# Mutating a minibinder against an archaeal PadR domain

The target was the transcription regulator PadR N-terminal domain-containing protein from Candidatus Bathyarchaeota.

Target sequence: MENKFVRQIRRRLVKNFLDTIFLSELKKNQPQSAYALMNLVHRKFGFLISAGTVYALLYSMERKELVKGEISENKRIYRLTKKGKETIDIILKTKEEILQYAKTVF

Starting minibinder: MNLGEKIEKAKELFLERVKQKIGELDSYTLTTEYQEEENVVYIHMLGKNKGKPVEFPALVDLDEMKVVFLDGMN

Predicted starting complex, target first:
Amino acid sequence: MENKFVRQIRRRLVKNFLDTIFLSELKKNQPQSAYALMNLVHRKFGFLISAGTVYALLYSMERKELVKGEISENKRIYRLTKKGKETIDIILKTKEEILQYAKTVF
Amino acid sequence: MNLGEKIEKAKELFLERVKQKIGELDSYTLTTEYQEEENVVYIHMLGKNKGKPVEFPALVDLDEMKVVFLDGMN
Repeated sequence: MENKFVRQIRRRLVKNFLDTIFLSELKKNQPQSAYALMNLVHRKFGFLISAGTVYALLYSMERKELVKGEISENKRIYRLTKKGKETIDIILKTKEEILQYAKTVF
Repeated sequence: MNLGEKIEKAKELFLERVKQKIGELDSYTLTTEYQEEENVVYIHMLGKNKGKPVEFPALVDLDEMKVVFLDGMN
């Protein structure tokens, strides 16, 4: 069984990078619904994030013009905008720098 | 506004918009979740309208005082 502190740290990392995680997943496979993104987080990281958390984040990302939601077959689906794609592309290109910085935190 | 006041305001705005769209409901329950960083309330309604089950997931933006339905009712 994983240590409680380690599990808490992993949850904090995922939650704090959730916008980047969503941008990355949409780059790989779009469009996606909020429920598909919730399921991806559960499958990939092993914990469930509430629908309210996911929808609120996607709403914030829409206001930042990183994603666009639309209704298809009575459910809301999301795609990257041009700005969203440019944003995740920059992040992925600088990924090694980001990881080296994280090593200095502790 | 404190958390209770935010949730009650969000419920008020949400129910007003639902009633504008489909009239009075036979019955309903609301599940709410305040999202602090975005200052929005996620609301999920389960109810009945004219004997049929209805379900309305929505966000209430407390900065803009508006309701965004997540199922295409907007």

All structures here, and every gain, loss or unchanged result, are computational estimates rather than measurements.

## Glutamate 64 to leucine and aspartate 71 to serine

The binder's Glu64, in a loop, formed a salt bridge with target Arg63, while its Asp71, on the fourth strand, grazed target Ile71 and Asn74. With both mutations made, predicted binding was comparable to that of the parent sequence, which was kept. Leu64 only brushed target Tyr59, and Ser71 made the same faint contacts as before, so the bridge seemed dispensable.

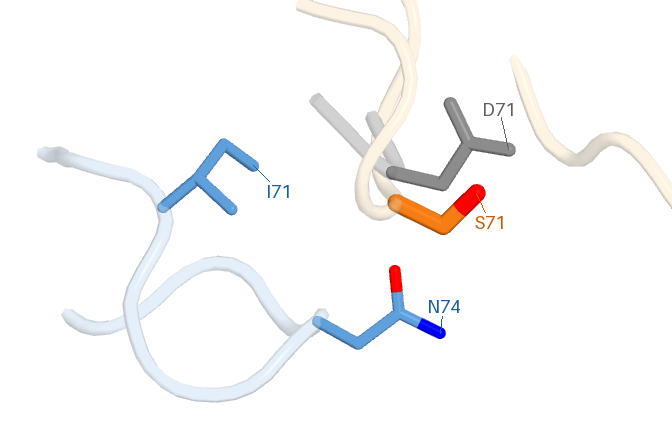
Aspartate 71 to serine beside target Ile71 and Asn74, with the old side chain gray, the new one orange and target residues blue. The close-ups each come from a single predicted structure, whose polar contacts are dashed; the text counts only contacts that most of the models share.

## Tyrosine 42 to histidine and leucine 70 to tyrosine

On the binder's second strand, Tyr42 lay against the target helix at Ala51, Gly52 and Tyr55; binder Leu70 also touched Tyr55. Judged against the parent sequence, the mutant's predicted hold was far looser. No reliable bound arrangement emerged, so the contacts offered no explanation.

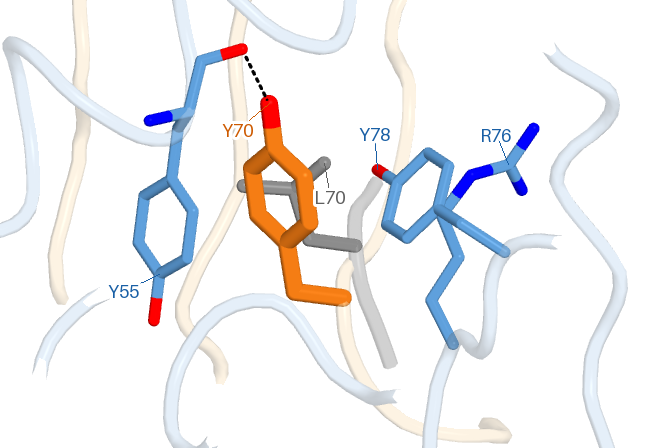
Leucine 70 to tyrosine, with target Tyr55, Arg76 and Tyr78.

## Glutamine 35 to alanine and tyrosine 42 to proline

Gln35, on the binder's first strand, covered target Gly52 and Ala56, next to the patch under binder Tyr42. Predicted recognition was far poorer than in the parent sequence. Ala35 scarcely reached Ala56 and Pro42 met only Gly52, although binder Glu33 gained a hydrogen bond to that glycine's backbone. Lost packing probably hurt, and proline suits a strand poorly.

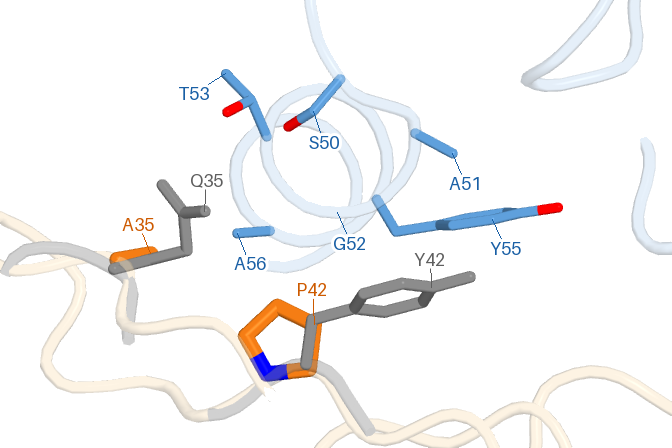
Tyrosine 42 to proline and glutamine 35 to alanine, near target Gly52, Tyr55 and Ala56.

## Glutamine 35 to leucine and tyrosine 42 to tryptophan

The same two binder residues, spanning the target helix from Ala51 to Ala56, were made more hydrophobic. Modelled recognition was poorer. Trp42 kept the tyrosine's partners and Leu35 added target Thr53, so the contacts did not account for the loss.

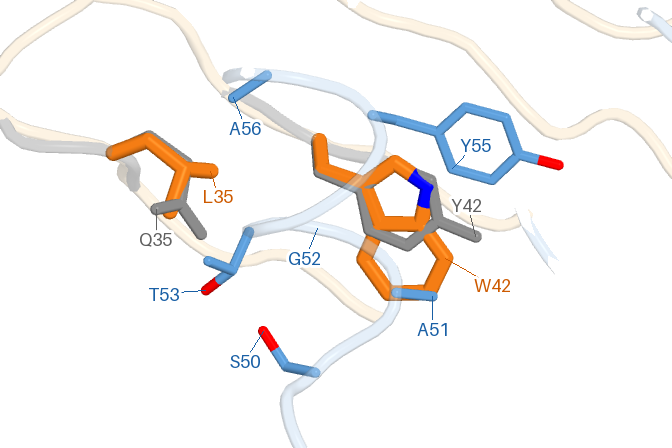
Glutamine 35 to leucine and tyrosine 42 to tryptophan, near target Ala51, Gly52, Thr53, Tyr55 and Ala56.

## Glutamate 33 to aspartate and glutamate 64 to leucine

From the first strand, binder Glu33 hydrogen-bonded to target Ser50, while binder Glu64 paired with target Arg63. The predicted grip neither tightened nor loosened, and the parent sequence stayed. The shorter Asp33 still reached Ser50, and losing the Glu64 bridge again appeared to cost little.

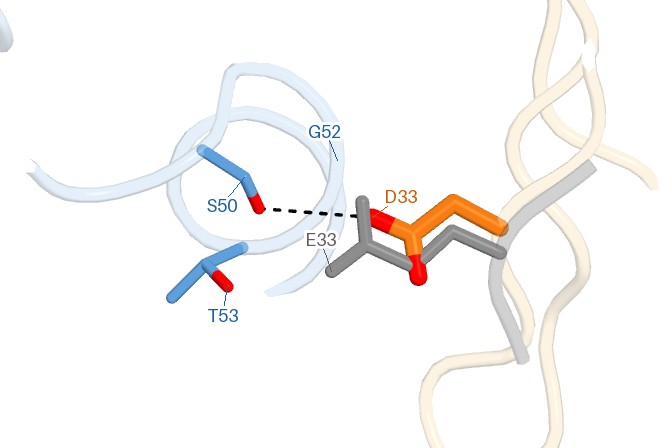
Glutamate 33 to aspartate, with target Ser50, Gly52 and Thr53.

## Glutamate 38 to isoleucine and valine 40 to isoleucine

The binder's loop residue Glu38 rested on target Ala56, and its second-strand Val40 on Ala56 and Tyr59. The outcome was a predicted loss of binding. Ile38 added target Ser60, but Ile40 lost Ala56, and binder Gln35 and Tyr42 came away from target Gly52 and Ala51, respectively. The branched side chains may have shifted the sheet against the helix.

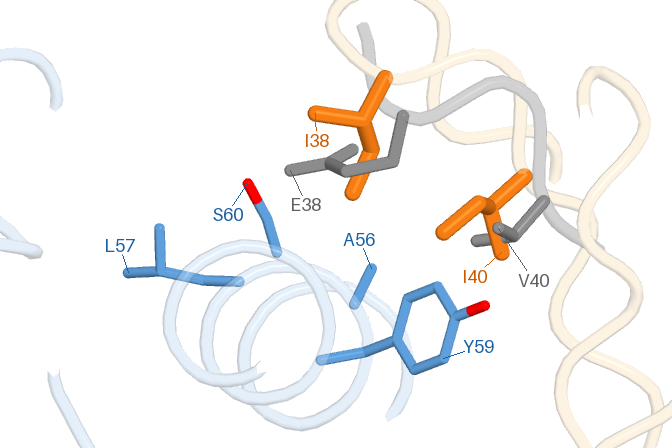
Glutamate 38 to isoleucine and valine 40 to isoleucine, near target Ala56, Tyr59 and Ser60.

## Glutamate 38 to glutamine and glycine 47 to alanine

Binder Glu38 touched target Ala56, whereas Gly47, on the binder's second strand, had no stable partner. With both mutations made, binding was expected to be better, and this mutant became the parent sequence. The contacts did not change. Removing a charge beside a nonpolar residue may have helped, or alanine may have steadied the strand.

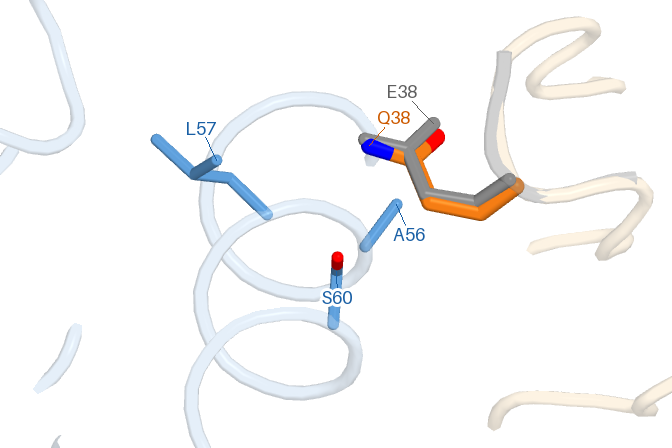
Glutamate 38 to glutamine, with target Ala56, Leu57 and Ser60.

## Tyrosine 42 to threonine and aspartate 61 to glutamate

Binder Tyr42 covered target Ala51, Gly52 and Tyr55. Asp61, on the binder's third strand, packed against and hydrogen-bonded to target Tyr59 and formed a salt bridge with Arg63. The mutant's computed hold was far looser than the parent's. Glu61 kept those interactions, but Thr42 reached only Gly52. Binder Val40 lost its packing and binder Leu59 left target Tyr55, which binder Pro57 now touched. The missing ring was the likelier cause.

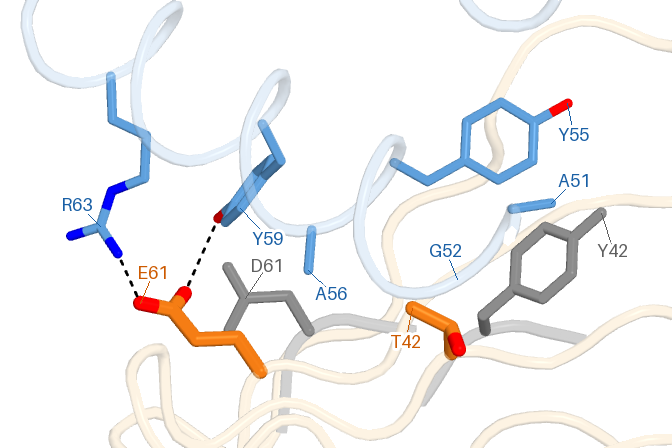
Tyrosine 42 to threonine and aspartate 61 to glutamate, near target Gly52, Tyr55, Tyr59 and Arg63.

## Proline 57 to glutamate and aspartate 71 to tyrosine

Pro57, on the binder's third strand, made no lasting contact, and binder Asp71 only skimmed target Ile71, Asn74 and Lys75. Predicted recognition improved over the parent sequence, and both mutations were carried forward.

Glu57 packed against target Tyr35 and Tyr55 and hydrogen-bonded to both, as suits a carboxylate facing two hydroxyls. Tyr71 also bonded to Tyr55 and lay against target Ile71 and Asn74 through Arg76. Binder Tyr42 gained a hydrogen bond to target Tyr35, binder Glu33 one to the target's Gly52 backbone, and binder Phe69 settled on Tyr55. Together these apparently outweighed the loss of the binder's Asp61 salt bridge and some packing by its Leu59 and Leu70.

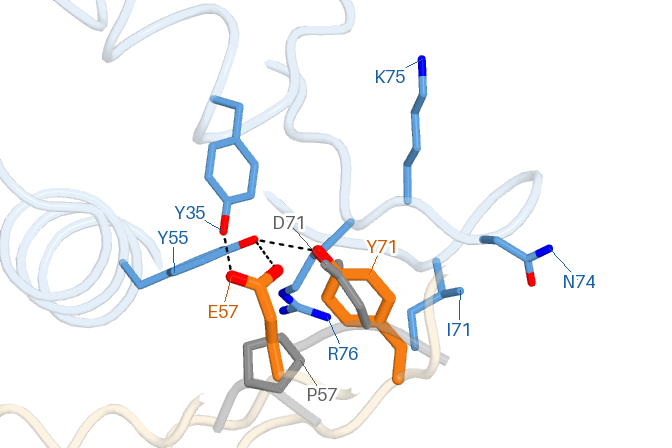
Aspartate 71 to tyrosine and proline 57 to glutamate, near target Tyr35, Tyr55, Ile71 and Arg76.

## Glutamate 57 to isoleucine and leucine 59 to methionine

Binder Glu57 linked target Tyr35 and Tyr55, and its strand neighbor Leu59 sat against target Tyr55 and Tyr59. Modelled recognition was much poorer. Ile57 kept only its packing with Tyr55, while Met59 traded Tyr59 for target Ala56. The binder's Asp61 bridge returned, but probably could not make up for two lost hydrogen bonds.

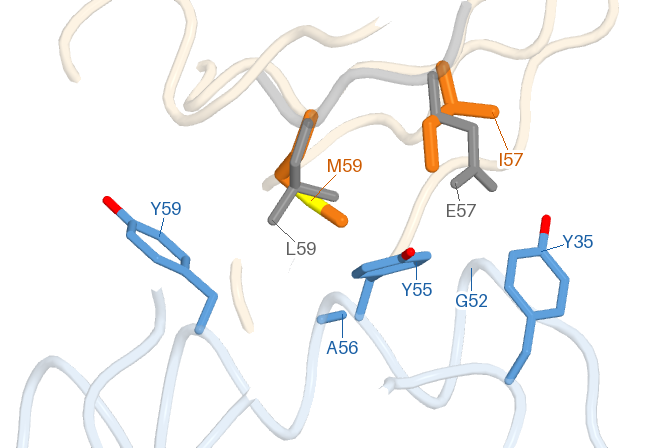
Leucine 59 to methionine and glutamate 57 to isoleucine, near target Tyr35, Tyr55, Ala56 and Tyr59.

## Glutamate 33 to valine and valine 68 to isoleucine

Binder Glu33 bonded to target Ser50 and the Gly52 backbone, and Val68, on the binder's fourth strand, touched target Tyr59. The predicted grip loosened greatly. Val33 made no stable contact, and hydrogen bonds from binder Tyr42 to target Tyr35 and from binder Glu57 to target Tyr55 disappeared. Ile68 added target Arg76, and salt bridges to target Arg63 returned, but losing the polar anchor at Ser50 may have mattered more.

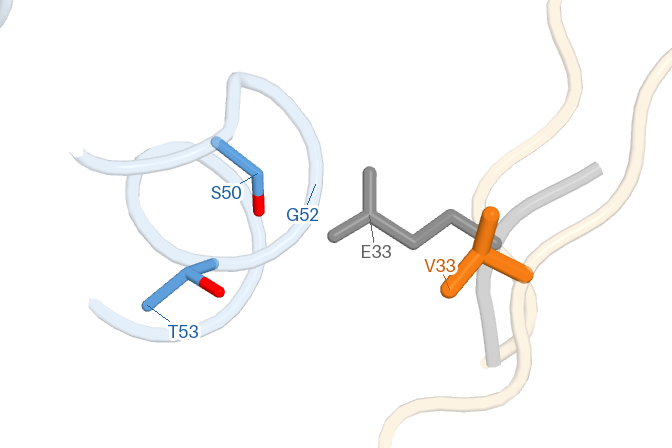
Glutamate 33 to valine, with target Ser50, Gly52 and Thr53.

## Tyrosine 71 to aspartate and glycine 72 to arginine

Binder Tyr71 bonded to target Tyr55 and covered target Ile71 and Asn74 through Arg76; binder Gly72 just brushed Asn74. The outcome was a predicted gain in binding, giving a new parent sequence. The restored Asp71 now formed a salt bridge with target Arg76, and binder Asp61 regained target Arg63. Arg72 had no stable partner, so any contribution from it was unexplained. Tyr71 was evidently dispensable, which pointed to Glu57 as the source of the earlier gain.

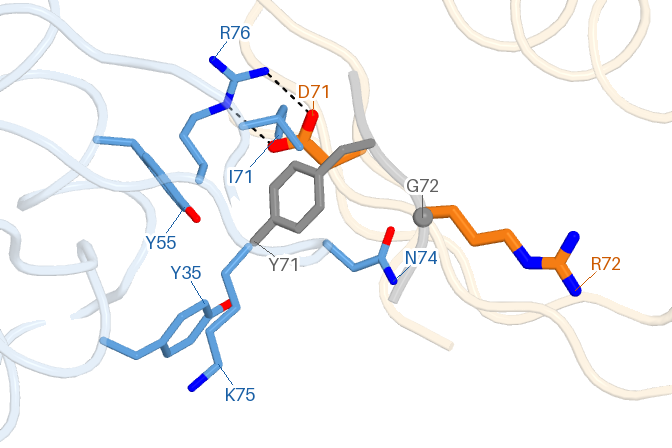
Tyrosine 71 to aspartate and glycine 72 to arginine, near target Tyr55, Asn74 and Arg76.

## Glutamate 57 to leucine and phenylalanine 69 to histidine

Binder Glu57 engaged target Tyr35 and Tyr55, while Phe69, on the binder's fourth strand, lay against target Tyr55 and Arg76. With both mutations made, binding was expected to be far poorer. His69 kept both partners, but Leu57 only packed against Tyr55, and binder Tyr42 also lost its bond to Tyr35. The broken polar network was the probable cause.

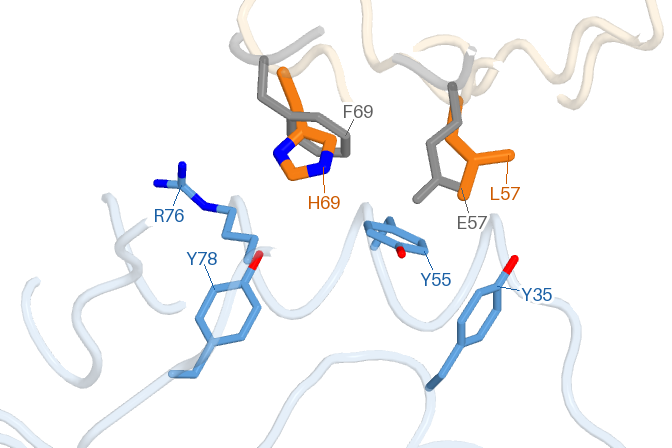
Phenylalanine 69 to histidine and glutamate 57 to leucine, with target Tyr35, Tyr55, Arg76 and Tyr78.

## Threonine 31 to asparagine and leucine 46 to lysine

Neither Thr31 nor Leu46, on the binder's first and second strands, made lasting contact with the target. The predicted hold was neither firmer nor looser, and the parent sequence was retained. The new side chains also stayed clear of the target, presumably explaining the tolerance.

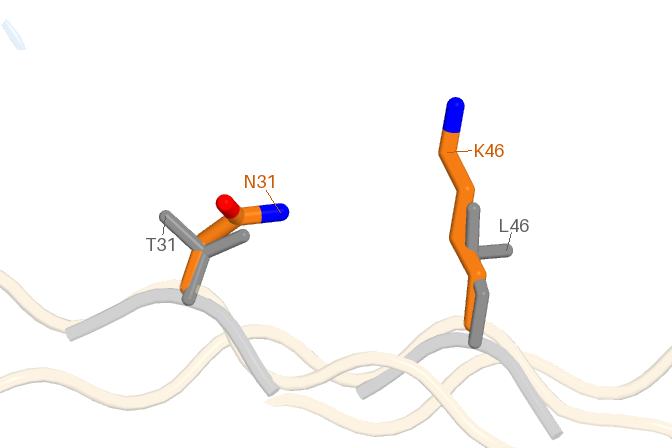
Threonine 31 to asparagine and leucine 46 to lysine, with no target residue near enough to draw.

## Glutamine 38 to valine and glutamate 57 to serine

Binder Gln38 rested on target Ala56, and binder Glu57 bonded to target Tyr35 and Tyr55. Computed recognition was far poorer than in the parent sequence. Val38 added target Tyr59 and Ser60, but Ser57 hardly reached Tyr35. Binder Asp71 switched from target Arg76 to Tyr55, and binder Met73 met Tyr35. Serine was probably too short to span the two tyrosines.

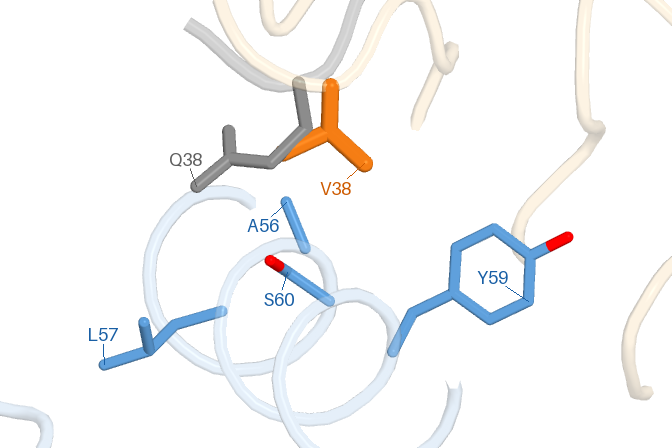
Glutamine 38 to valine, with target Ala56, Leu57, Tyr59 and Ser60.

## Aspartate 61 to lysine and phenylalanine 69 to methionine

Binder Asp61 held target Tyr59 and Arg63, and binder Phe69 touched target Tyr55 and Arg76. Predicted recognition was poorer. Met69 preserved its contacts, whereas Lys61 still packed against Tyr59 but lost the hydrogen bond and salt bridge. A positive charge was likely unwelcome beside the arginine.

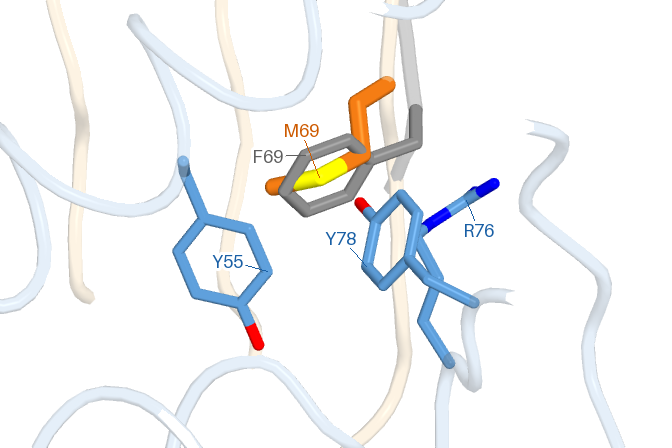
Phenylalanine 69 to methionine, with target Tyr55, Arg76 and Tyr78.

## Aspartate 61 to asparagine and aspartate 71 to glutamate

These two binder aspartates paired with target Arg63 and Arg76, respectively, and Asp61 also held target Tyr59. The modelled grip loosened. Glu71 kept its bridge and added target Ile71, and binder Met73 touched target Tyr35, but Asn61 retained only the hydrogen bond to Tyr59. This again suggested a preference for an acid at binder position 61.

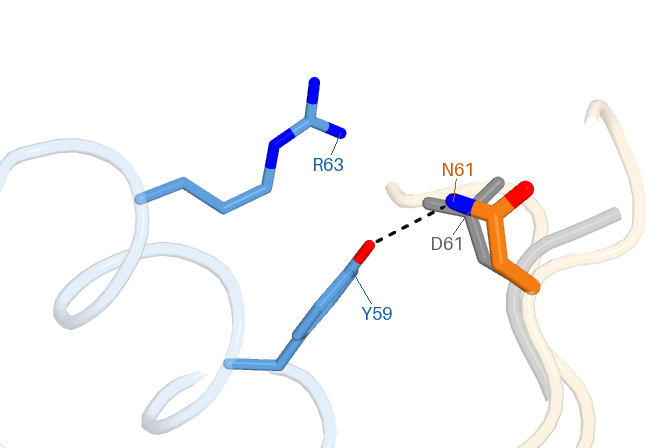
Aspartate 61 to asparagine, with target Tyr59 and Arg63.

## Glutamate 33 to aspartate and leucine 59 to phenylalanine

Binder Glu33 bonded to target Ser50, and binder Leu59 sat against target Tyr55 and Tyr59. The outcome was a large predicted loss of binding. Asp33 kept its bond and had been tolerated in an earlier background, so suspicion fell on Phe59. The ring added target Ala56 and may have been too bulky, though the contacts alone did not show why.

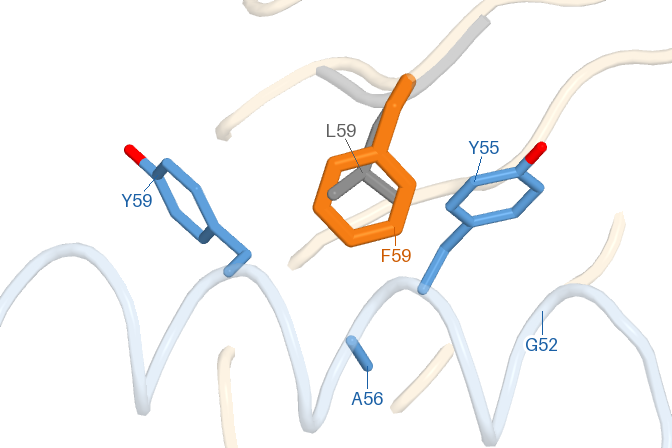
Leucine 59 to phenylalanine, with target Gly52, Tyr55, Ala56 and Tyr59.

## Glutamate 57 to phenylalanine and phenylalanine 69 to glutamate

Binder Glu57 joined target Tyr35 and Tyr55, and binder Phe69 lay on target Tyr55 and Arg76. With both mutations made, binding was expected to be far poorer. Phe57 merely packed against Tyr55, and binder Tyr42 lost its bond to Tyr35. Glu69 took the Arg76 salt bridge from binder Asp71 and bonded to target Tyr78, but left Tyr55 and sat near the like charge of target Glu62. Both mutations plausibly hurt.

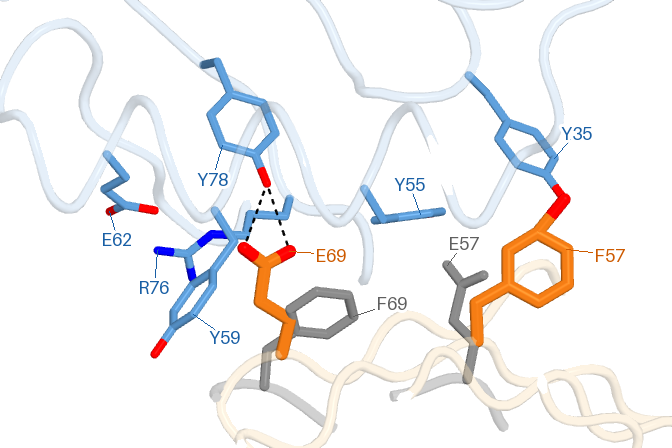
Phenylalanine 69 to glutamate and glutamate 57 to phenylalanine, near target Tyr35, Tyr55, Glu62, Arg76 and Tyr78.

## What this target wants from a binder

The best design carried glutamate 38 to glutamine, glycine 47 to alanine, proline 57 to glutamate and glycine 72 to arginine. It was predicted to bind far better than the starting sequence, with a confidently modelled interface.

Final sequence: MNLGEKIEKAKELFLERVKQKIGELDSYTLTTEYQEEQNVVYIHMLAKNKGKPVEFEALVDLDEMKVVFLDRMN

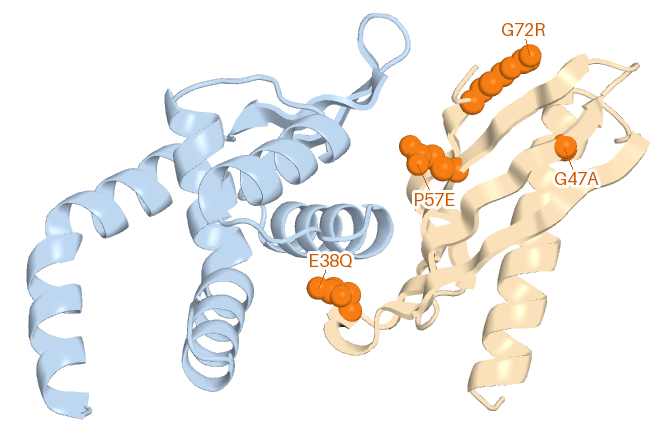
The final complex, with the target pale blue, the binder pale orange and side chains that differ from the start as orange spheres.

The predictions favored a sheet laid across the target helix from Ala51 to Arg63. Binder Gln35, Gln38 and Val40 covered the small target residues Gly52 and Ala56, while binder Leu59, Val68 and Phe69 supplied hydrophobic packing against target Tyr55 and Tyr59. Binder Tyr42 and Glu57 added hydrogen bonds, both to target Tyr35 and the glutamate also to Tyr55. Every mutant that replaced either fared worse, although each carried a second mutation.

Around this core, the predictions favored acids at binder position 33 for target Ser50, at 61 for target Tyr59 and Arg63, and at 71 for target Arg76. Binder positions 31, 46 and 64 appeared tolerant. The models argued against hydrophobic or short side chains at binder position 57, removing the acid at 33 or 61, and extra bulk at 40, 42 or 59, where touching more of the target was no guarantee of better predicted binding.